How does a nanobody hold on to a mostly helical surface where greasy side chains lie among hydroxyl groups and carboxylates? Covering the former shields them from water, but any polar group buried along the way needs a new partner. The target that poses this problem is a carrier domain-containing protein from Actinomycetes.

Target sequence: MTSTTSAIQSGSGAVRDQITERIIGALAQVLKKDAATLAPTTRLFDDLGLDSTTVLELLMRLEEDLEVEFDTEGLEQQHFETVQTLSEYVVDQLAD

Starting nanobody: QVQLQESGGGLVQAGGSLRLSCAASGTLGRILAMGWYRQAPGKERELVASIIRYTLPLYADSVKGRFTISRDNAKNTVYLQMNSLKPEDTAVYYCAVHIPSPSSKLDLAQYWGQGTQVTVSS

This is the structural model for those sequences.
Amino acid sequence: MTSTTSAIQSGSGAVRDQITERIIGALAQVLKKDAATLAPTTRLFDDLGLDSTTVLELLMRLEEDLEVEFDTEGLEQQHFETVQTLSEYVVDQLAD
Amino acid sequence: QVQLQESGGGLVQAGGSLRLSCAASGTLGRILAMGWYRQAPGKERELVASIIRYTLPLYADSVKGRFTISRDNAKNTVYLQMNSLKPEDTAVYYCAVHIPSPSSKLDLAQYWGQGTQVTVSS
Repeated sequence: MTSTTSAIQSGSGAVRDQITERIIGALAQVLKKDAATLAPTTRLFDDLGLDSTTVLELLMRLEEDLEVEFDTEGLEQQHFETVQTLSEYVVDQLAD
Repeated sequence: QVQLQESGGGLVQAGGSLRLSCAASGTLGRILAMGWYRQAPGKERELVASIIRYTLPLYADSVKGRFTISRDNAKNTVYLQMNSLKPEDTAVYYCAVHIPSPSSKLDLAQYWGQGTQVTVSS
């Protein structure tokens, strides 16, 4: 089993792709869906019907996977519009 | 133990406003989310609005621009200001609080109020 841990560094395109894959994986687990049905353009609320519980579970899984705690002061609902917009927010948080 | 005290529901004409409040008490610890869900007869419970981790508000598309969620941290109280009410907003509104489960940090313990009826007449 290959695992990439704590190595989120340089290479912005590769980092975004890795984050996108981790977000898709977390969504698949939280929603009990096949990851193959999820894509960067998937709308989290409109297509997947996220609610308060699923958003919280998603954040907790990502924080554990990435070994960080996101600062929710700058987090807005629009960051959860799609998998891609959430990936961009997460990448920005890790750069800080 | 967590106790939730809801208030503010009632009967109102379409276009009117109501303000719901929910005060949480008891062994709260770290509150991960507070908010409101609603359930109309024959429908599943749905998110209305919630504040995640004290700062992130979430809204259902059907209420964006009309409802505003806010929180008084000193009182552990969440408020839902409901403006421009429509008959389709008629439902029982439930306050919900999420905290970490005592048995696992990755599990959520969720507590619900008893619900307050909101009825919007045409």

All structures and binding effects here are model predictions, and experiments might show something different. Residues are numbered sequentially along each chain, not by an antibody scheme. Each mutant is made from, and compared with, the best design so far, called the incumbent.

## Position 59

Q: The binder's Y59, in CDR2, hydrogen-bonds through its backbone to target Q77. What does Y59→H do?

A: Computed binding is essentially unchanged, and the incumbent stays. H59 makes the same bond, which presumably needs no particular ring because it comes from the main chain.

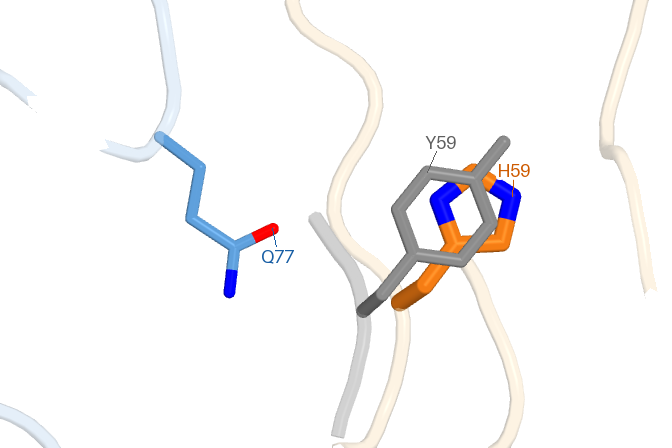
Y59→H beside target Q77, with the old side chain gray, the new one orange and target residues blue. Only one of the repeated predictions is pictured each time, with dashes for its possible hydrogen bonds; some don't hold up in repeat predictions, and the text doesn't count them.

## Position 106

Q: In the binder's CDR3, L106 rests against target E64. How does L106→M compare?

A: Predicted binding holds level, so the edit is not kept. Methionine only grazes target M60 and E64. Binder Y37 and L58 gain contacts with target D51 and F45, while binder R30 and R53 lose their salt bridges to target E69. These shifts may cancel.

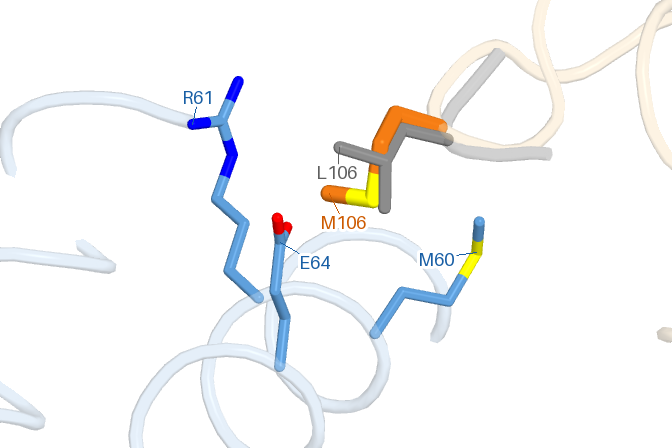
L106→M with target M60, R61 and E64.

## Position 57

Q: The binder's P57, in CDR2, only brushes target Q77. What follows from P57→I?

A: The edit is predicted to strengthen binding greatly and is carried forward. Isoleucine is just as peripheral, but binder I52 now meets target V55, T55 bonds to the backbone of target E73, and H98 leans on target T53. Binder R53 loses its bridge to target E69. The benefit is probably indirect: a β-branched residue may set up the strand better than proline does.

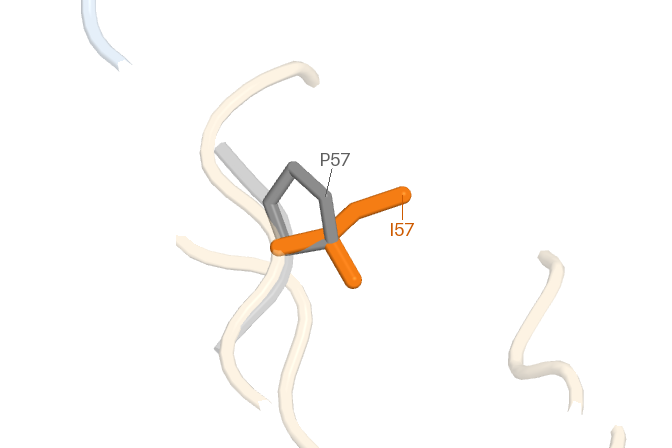
P57→I, with no target residue near enough to draw.

## Position 53

Q: The binder's R53, in CDR2, lies against target L56 and T72, forms a salt bridge with E63, and bonds through its backbone to T72. What is the effect of R53→M?

A: Computed binding goes down sharply, and arginine stays. The mutant cannot be placed reliably on the target, so its contacts are unknown. Methionine resembles arginine's greasy stem but lacks its charged tip, which suggests that pairing with E63 matters.

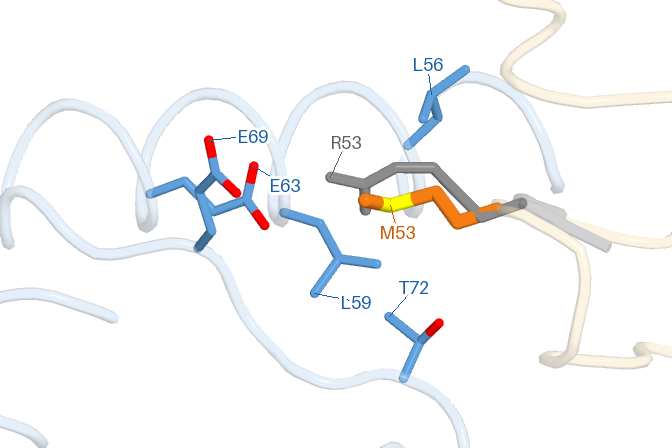
R53→M with target L56, L59, E63, E69 and T72.

## Position 56

Q: The binder's own L56, in CDR2, nestles against target L75, E76 and F80. What happens with L56→N?

A: This edit is predicted to destabilize the complex severely and is dropped. No dependable binding arrangement emerges. Asparagine is close to leucine in size, but its amide would probably give up water for little return beside L75 and F80.

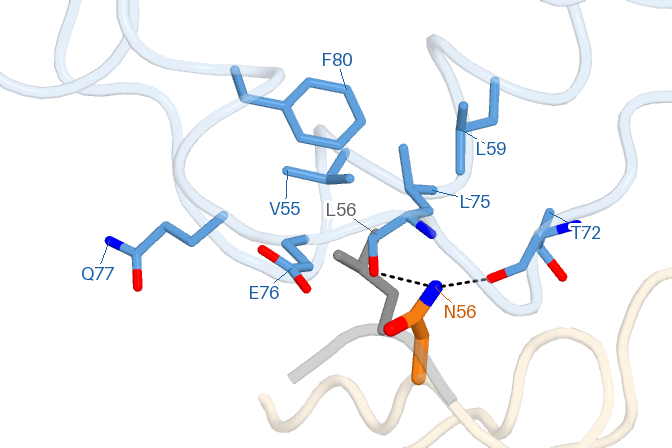
Binder L56→N with target V55, L59, T72, L75, E76, Q77 and F80.

## Position 98

Q: In the binder's CDR3, H98 hydrogen-bonds to target T53 and touches both T53 and L56. How does H98→Y fare?

A: Tyrosine is predicted to weaken binding, so histidine remains. Y98 keeps those contacts and also presses against target S52. The contacts alone do not explain the decline, though the larger ring may be a tight fit.

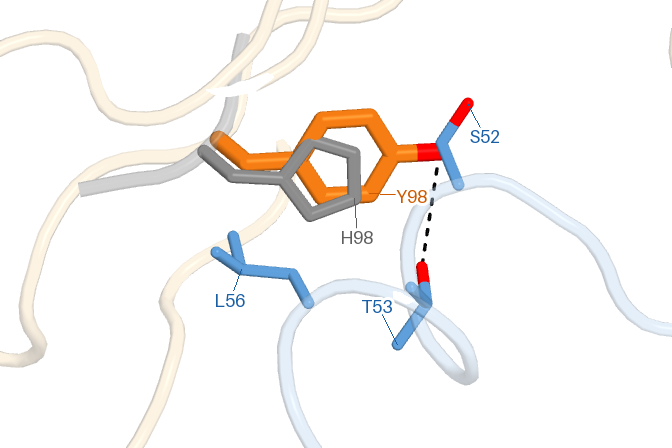
H98→Y with target S52, T53 and L56.

## Position 33

Q: The binder's A33, in CDR1, makes only glancing contact with target L56. What does A33→G change?

A: Computed binding goes up, and this mutant becomes the incumbent. Glycine still just skims L56. Binder Y37 gains a hydrogen bond to target D51, H98 trades its bond to target T53 for one to S52, and T55 loses its bond to the backbone of target E73. Removing the methyl may let the surfaces settle together more comfortably.

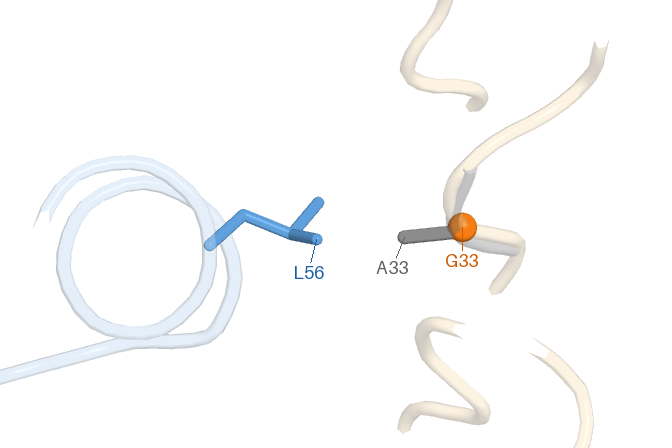
A33→G beside target L56.

## Position 98 with G33

Q: The binder's H98 now bonds to target S52 and lies against T53 and L56. What comes of H98→E?

A: The edit is predicted to diminish binding and is not retained. Glutamate bonds to S52 and T53 and still touches L56. Binder S50 gains a bond to target S52, but Y37 loses its bonds to target D51 and S52. In this setting, the new bonds may not repay those losses and the cost of bringing a negative charge to an acidic target.

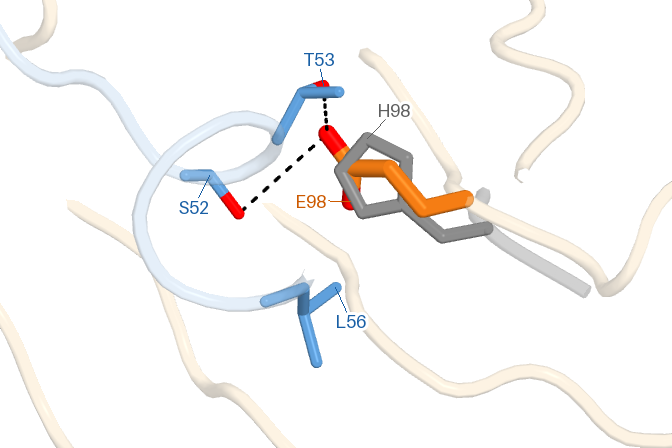
H98→E with target S52, T53 and L56.

## Positions 32 and 106

Q: The binder's L32, in CDR1, touches target L56, while its L106 touches target M60 and E64. What do L32→Y and L106→Y do together?

A: The pair is predicted to destabilize the complex, and both leucines stay. Y32 reaches target L56 and M60, whereas Y106 keeps only E64. The rings may fit this helix less well, but neither edit can be blamed individually.

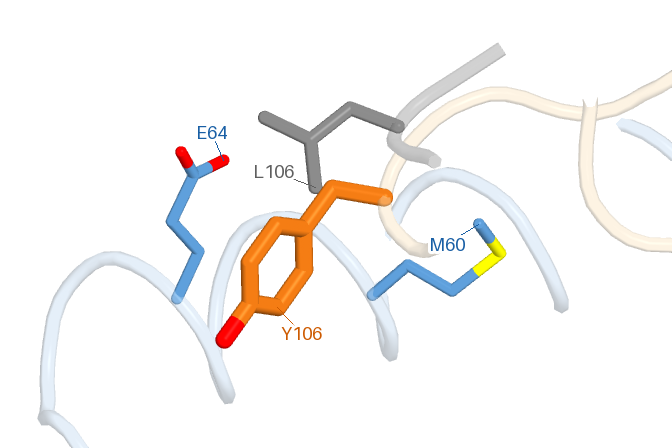
L106→Y with target M60 and E64.

## Position 52

Q: The binder's I52, in CDR2, sits against target V55 and L56. How does its isomer compare, in I52→L?

A: Computed binding falls steeply, so isoleucine is kept. Leucine touches the same residues and also target S52. Binder Y37, L58 and H98 lose interactions with that serine, although S50 gains a bond to it and L58 reaches target F45. Moving the branch point probably disturbs the fit around the serine.

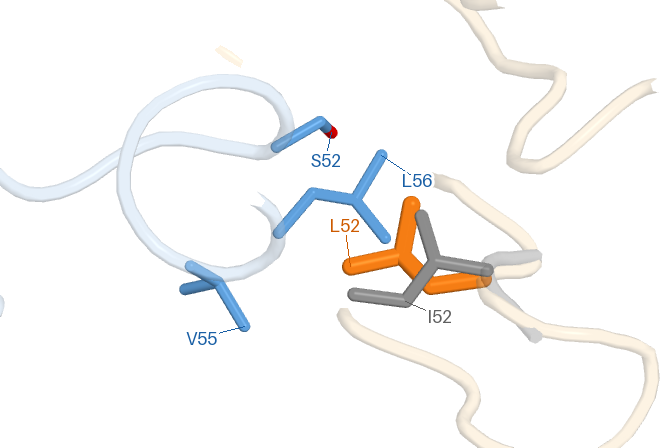
I52→L with target S52, V55 and L56.

## Position 58

Q: The binder's L58, in CDR2, contacts target S52, V55 and Q77. What results from L58→A?

A: Alanine is predicted to weaken binding drastically and is discarded. The mutant's placement on the target is uncertain. A methyl group probably cannot fill the space between these residues, leaving V55 poorly covered.

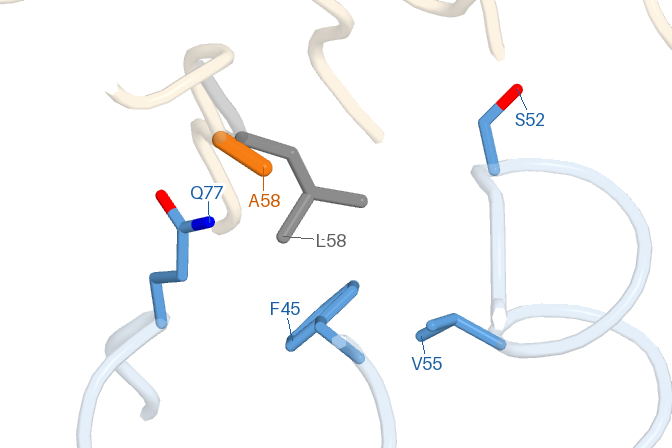
L58→A laid onto the incumbent's pose, with target F45, S52, V55 and Q77.

## Position 110

Q: In the binder's CDR3, Q110 hydrogen-bonds to target T53. What does Q110→R do?

A: The edit is predicted to boost binding and joins the incumbent. Arginine keeps the T53 bond, and binder H98 switches its own bond from target S52 back to T53. A positive charge near target D51 is a plausible reason for the gain, although no new salt bridge appears in this mutant.

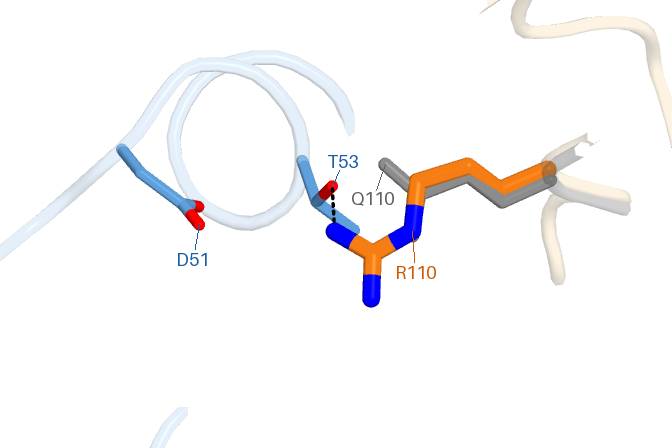
Q110→R with target D51 and T53.

## Position 98 with R110

Q: The binder's H98 again bonds to target T53 and touches T53 and L56. What about H98→N?

A: Computed binding scarcely moves, and the incumbent stands. Asparagine reproduces histidine's contacts, suggesting that a compact polar group can do the same job. Nearby, binder S50 gains a bond to target S52, and R110 takes over from L108 in resting against target T53.

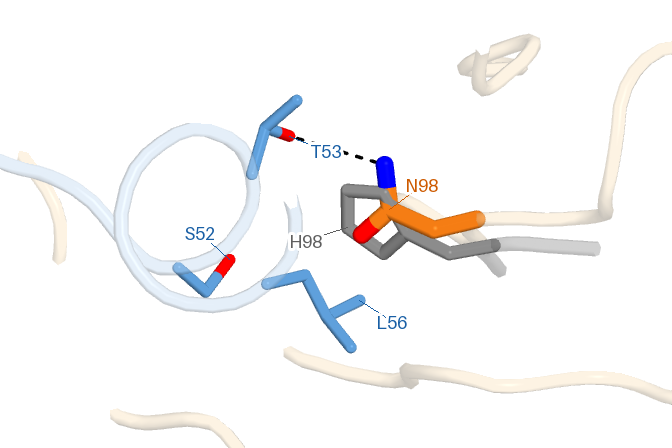
H98→N with target S52, T53 and L56.

## A ring at position 53

Q: The binder's R53 still pairs with target E63, lies along L56 and T72, and bonds through its backbone to T72. What is the effect of R53→F?

A: Phenylalanine is predicted to diminish binding, so arginine stays. The ring spreads across target L56, L59, E63, F70, T72 and L75, but the salt bridge and backbone bond are gone. Broad nonpolar contact may explain why the setback is milder than with methionine, yet it apparently cannot replace the polar interactions.

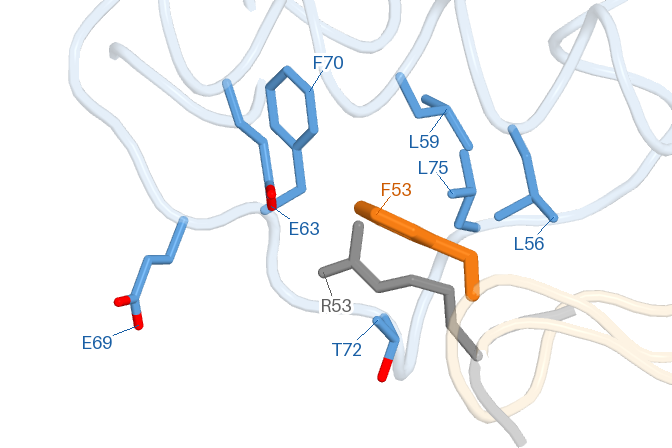
R53→F with target L56, L59, E63, E69, F70, T72 and L75.

## Position 57 revisited

Q: The binder's I57 has only a faint contact with target Q77. What follows from I57→N?

A: A large drop in computed binding rules this edit out. Asparagine also just brushes Q77, but binder I52 loses contact with target V55, and L106 with target E64. Like proline, asparagine favors extended strands less than isoleucine does, so this position may act through the binder's own shape.

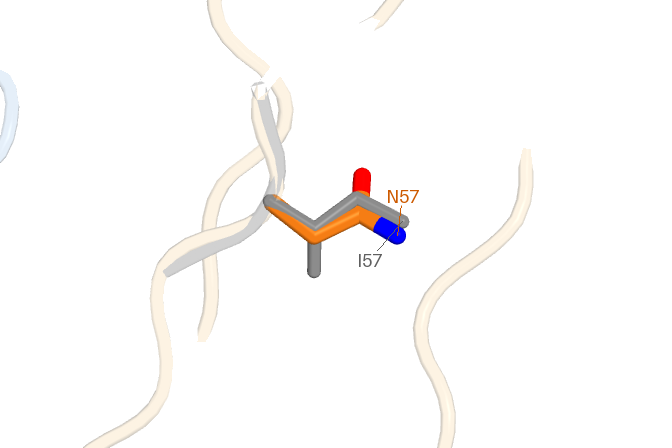
I57→N, with no target residue close enough to show.

## Position 108

Q: The binder's L108, in CDR3, lies across target T53, L56, E57 and M60. How does L108→Y fare?

A: It is predicted to destabilize the complex markedly, and leucine remains. Tyrosine keeps T53 and L56 but loses E57 and M60, while binder H98 no longer rests against T53. The long, flat ring seems unable to follow the helix surface as leucine does.

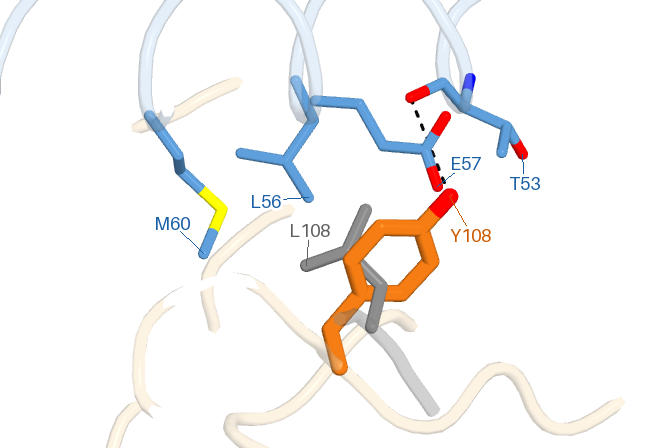
L108→Y with target T53, L56, E57 and M60.

## Position 33 revisited

Q: The binder's G33 lies at the edge of contact with target L56. What happens with G33→H?

A: Computed binding goes down heavily, so glycine is retained. Histidine touches and bonds to target S52, and binder L32 and R53 reach target M60 and E69, respectively. However, binder Y37 loses its hold on target D51 and the S52 backbone. Since glycine also outperforms alanine, bulk here probably crowds the interface.

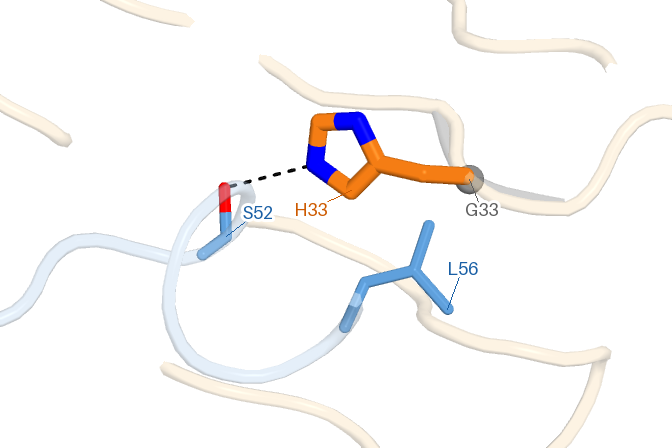
G33→H with target S52 and L56.

## Positions 98 and 107

Q: The binder's H98 bonds to target T53 and touches T53 and L56, while D107, also in CDR3, skims target M60. What do H98→E and D107→E do together?

A: The pair is predicted to strengthen binding, and both edits are carried forward. E98 bonds to target S52 and to T53's side chain and backbone, while still touching T53 and L56. E107 remains marginal, and binder R110 now lies against T53.

H98→E alone lowered computed binding when the binder still had Q110. R110 may now offset the glutamate's charge, or D107→E may help in a way its contacts do not reveal. These mutants cannot separate the two explanations.

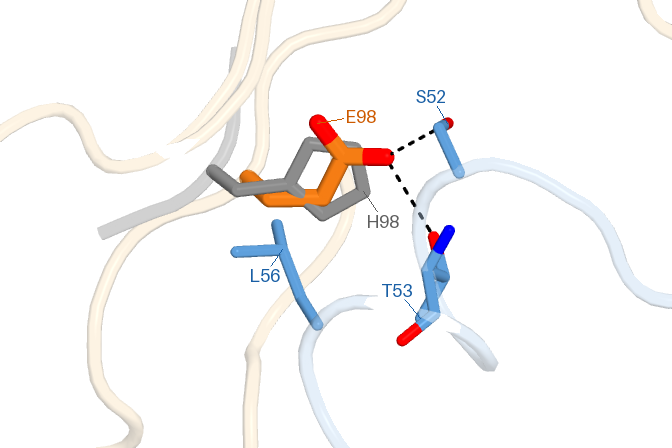
H98→E with target S52, T53 and L56.

## Positions 54 and 98

Q: The binder's Y54, in CDR2, has no lasting target contact, while E98 bonds to target S52 and T53 and touches L56. What comes of Y54→K with E98→L?

A: Together they are predicted to weaken binding greatly, and neither is kept. K54 also finds no steady partner. L98 touches S52 and T53 without bonding to them and loses L56. Binder Y37 loses its bond to the target's S52 backbone, and R110 no longer rests against T53. Polar groups left unpaired are a likely cause, though Y54→K may contribute.

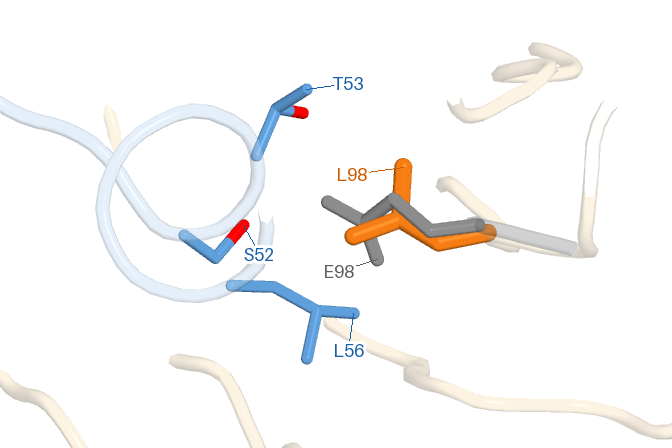
E98→L with target S52, T53 and L56.

The best design overall carries A33→G, P57→I, H98→E, D107→E and Q110→R. It is predicted to bind far more strongly than the starting nanobody, and its interface is modelled with confidence.

Final nanobody: QVQLQESGGGLVQAGGSLRLSCAASGTLGRILGMGWYRQAPGKERELVASIIRYTLILYADSVKGRFTISRDNAKNTVYLQMNSLKPEDTAVYYCAVEIPSPSSKLELARYWGQGTQVTVSS

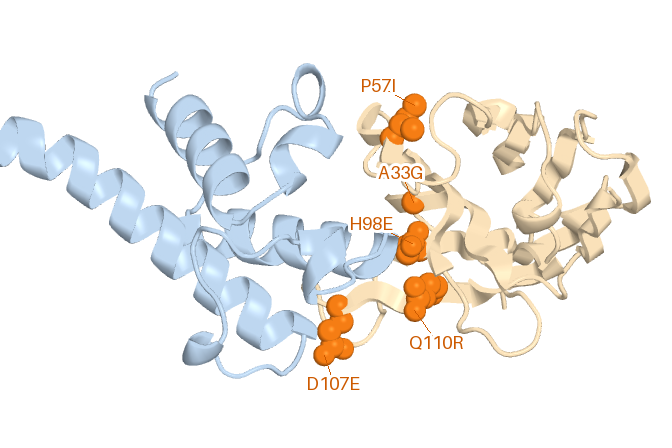
The final complex, with the target pale blue, the binder pale orange and side chains that differ from the start as orange spheres.

For this target, the predictions favor closely fitted aliphatic side chains on the nonpolar surfaces. Binder I52 covers target V55 and L56, binder L56 meets target L75 and F80, L58 lies by target V55 and Q77, and L108 spans target L56, E57 and M60. Away from direct contact, they favor isoleucine at binder position 57 and glycine at 33.

The target's polar groups call for matching partners. In the final model, binder R53 pairs with target E63, R110 with target D51, and K105 with target E64, though K105 is untested. Binder Y37 and E98 hydrogen-bond around target D51, S52 and T53. Position 98 appears to suit a modestly sized polar residue, with glutamate favored only in the company of R110 and E107.

The predictions argue against removing the charge at binder position 53, moving the branch at 52, making 56 or 57 polar, trimming 58, or placing a bulky ring at 33, 98 or 108. An added contact is not enough to favor an edit, especially when neighboring residues lose theirs.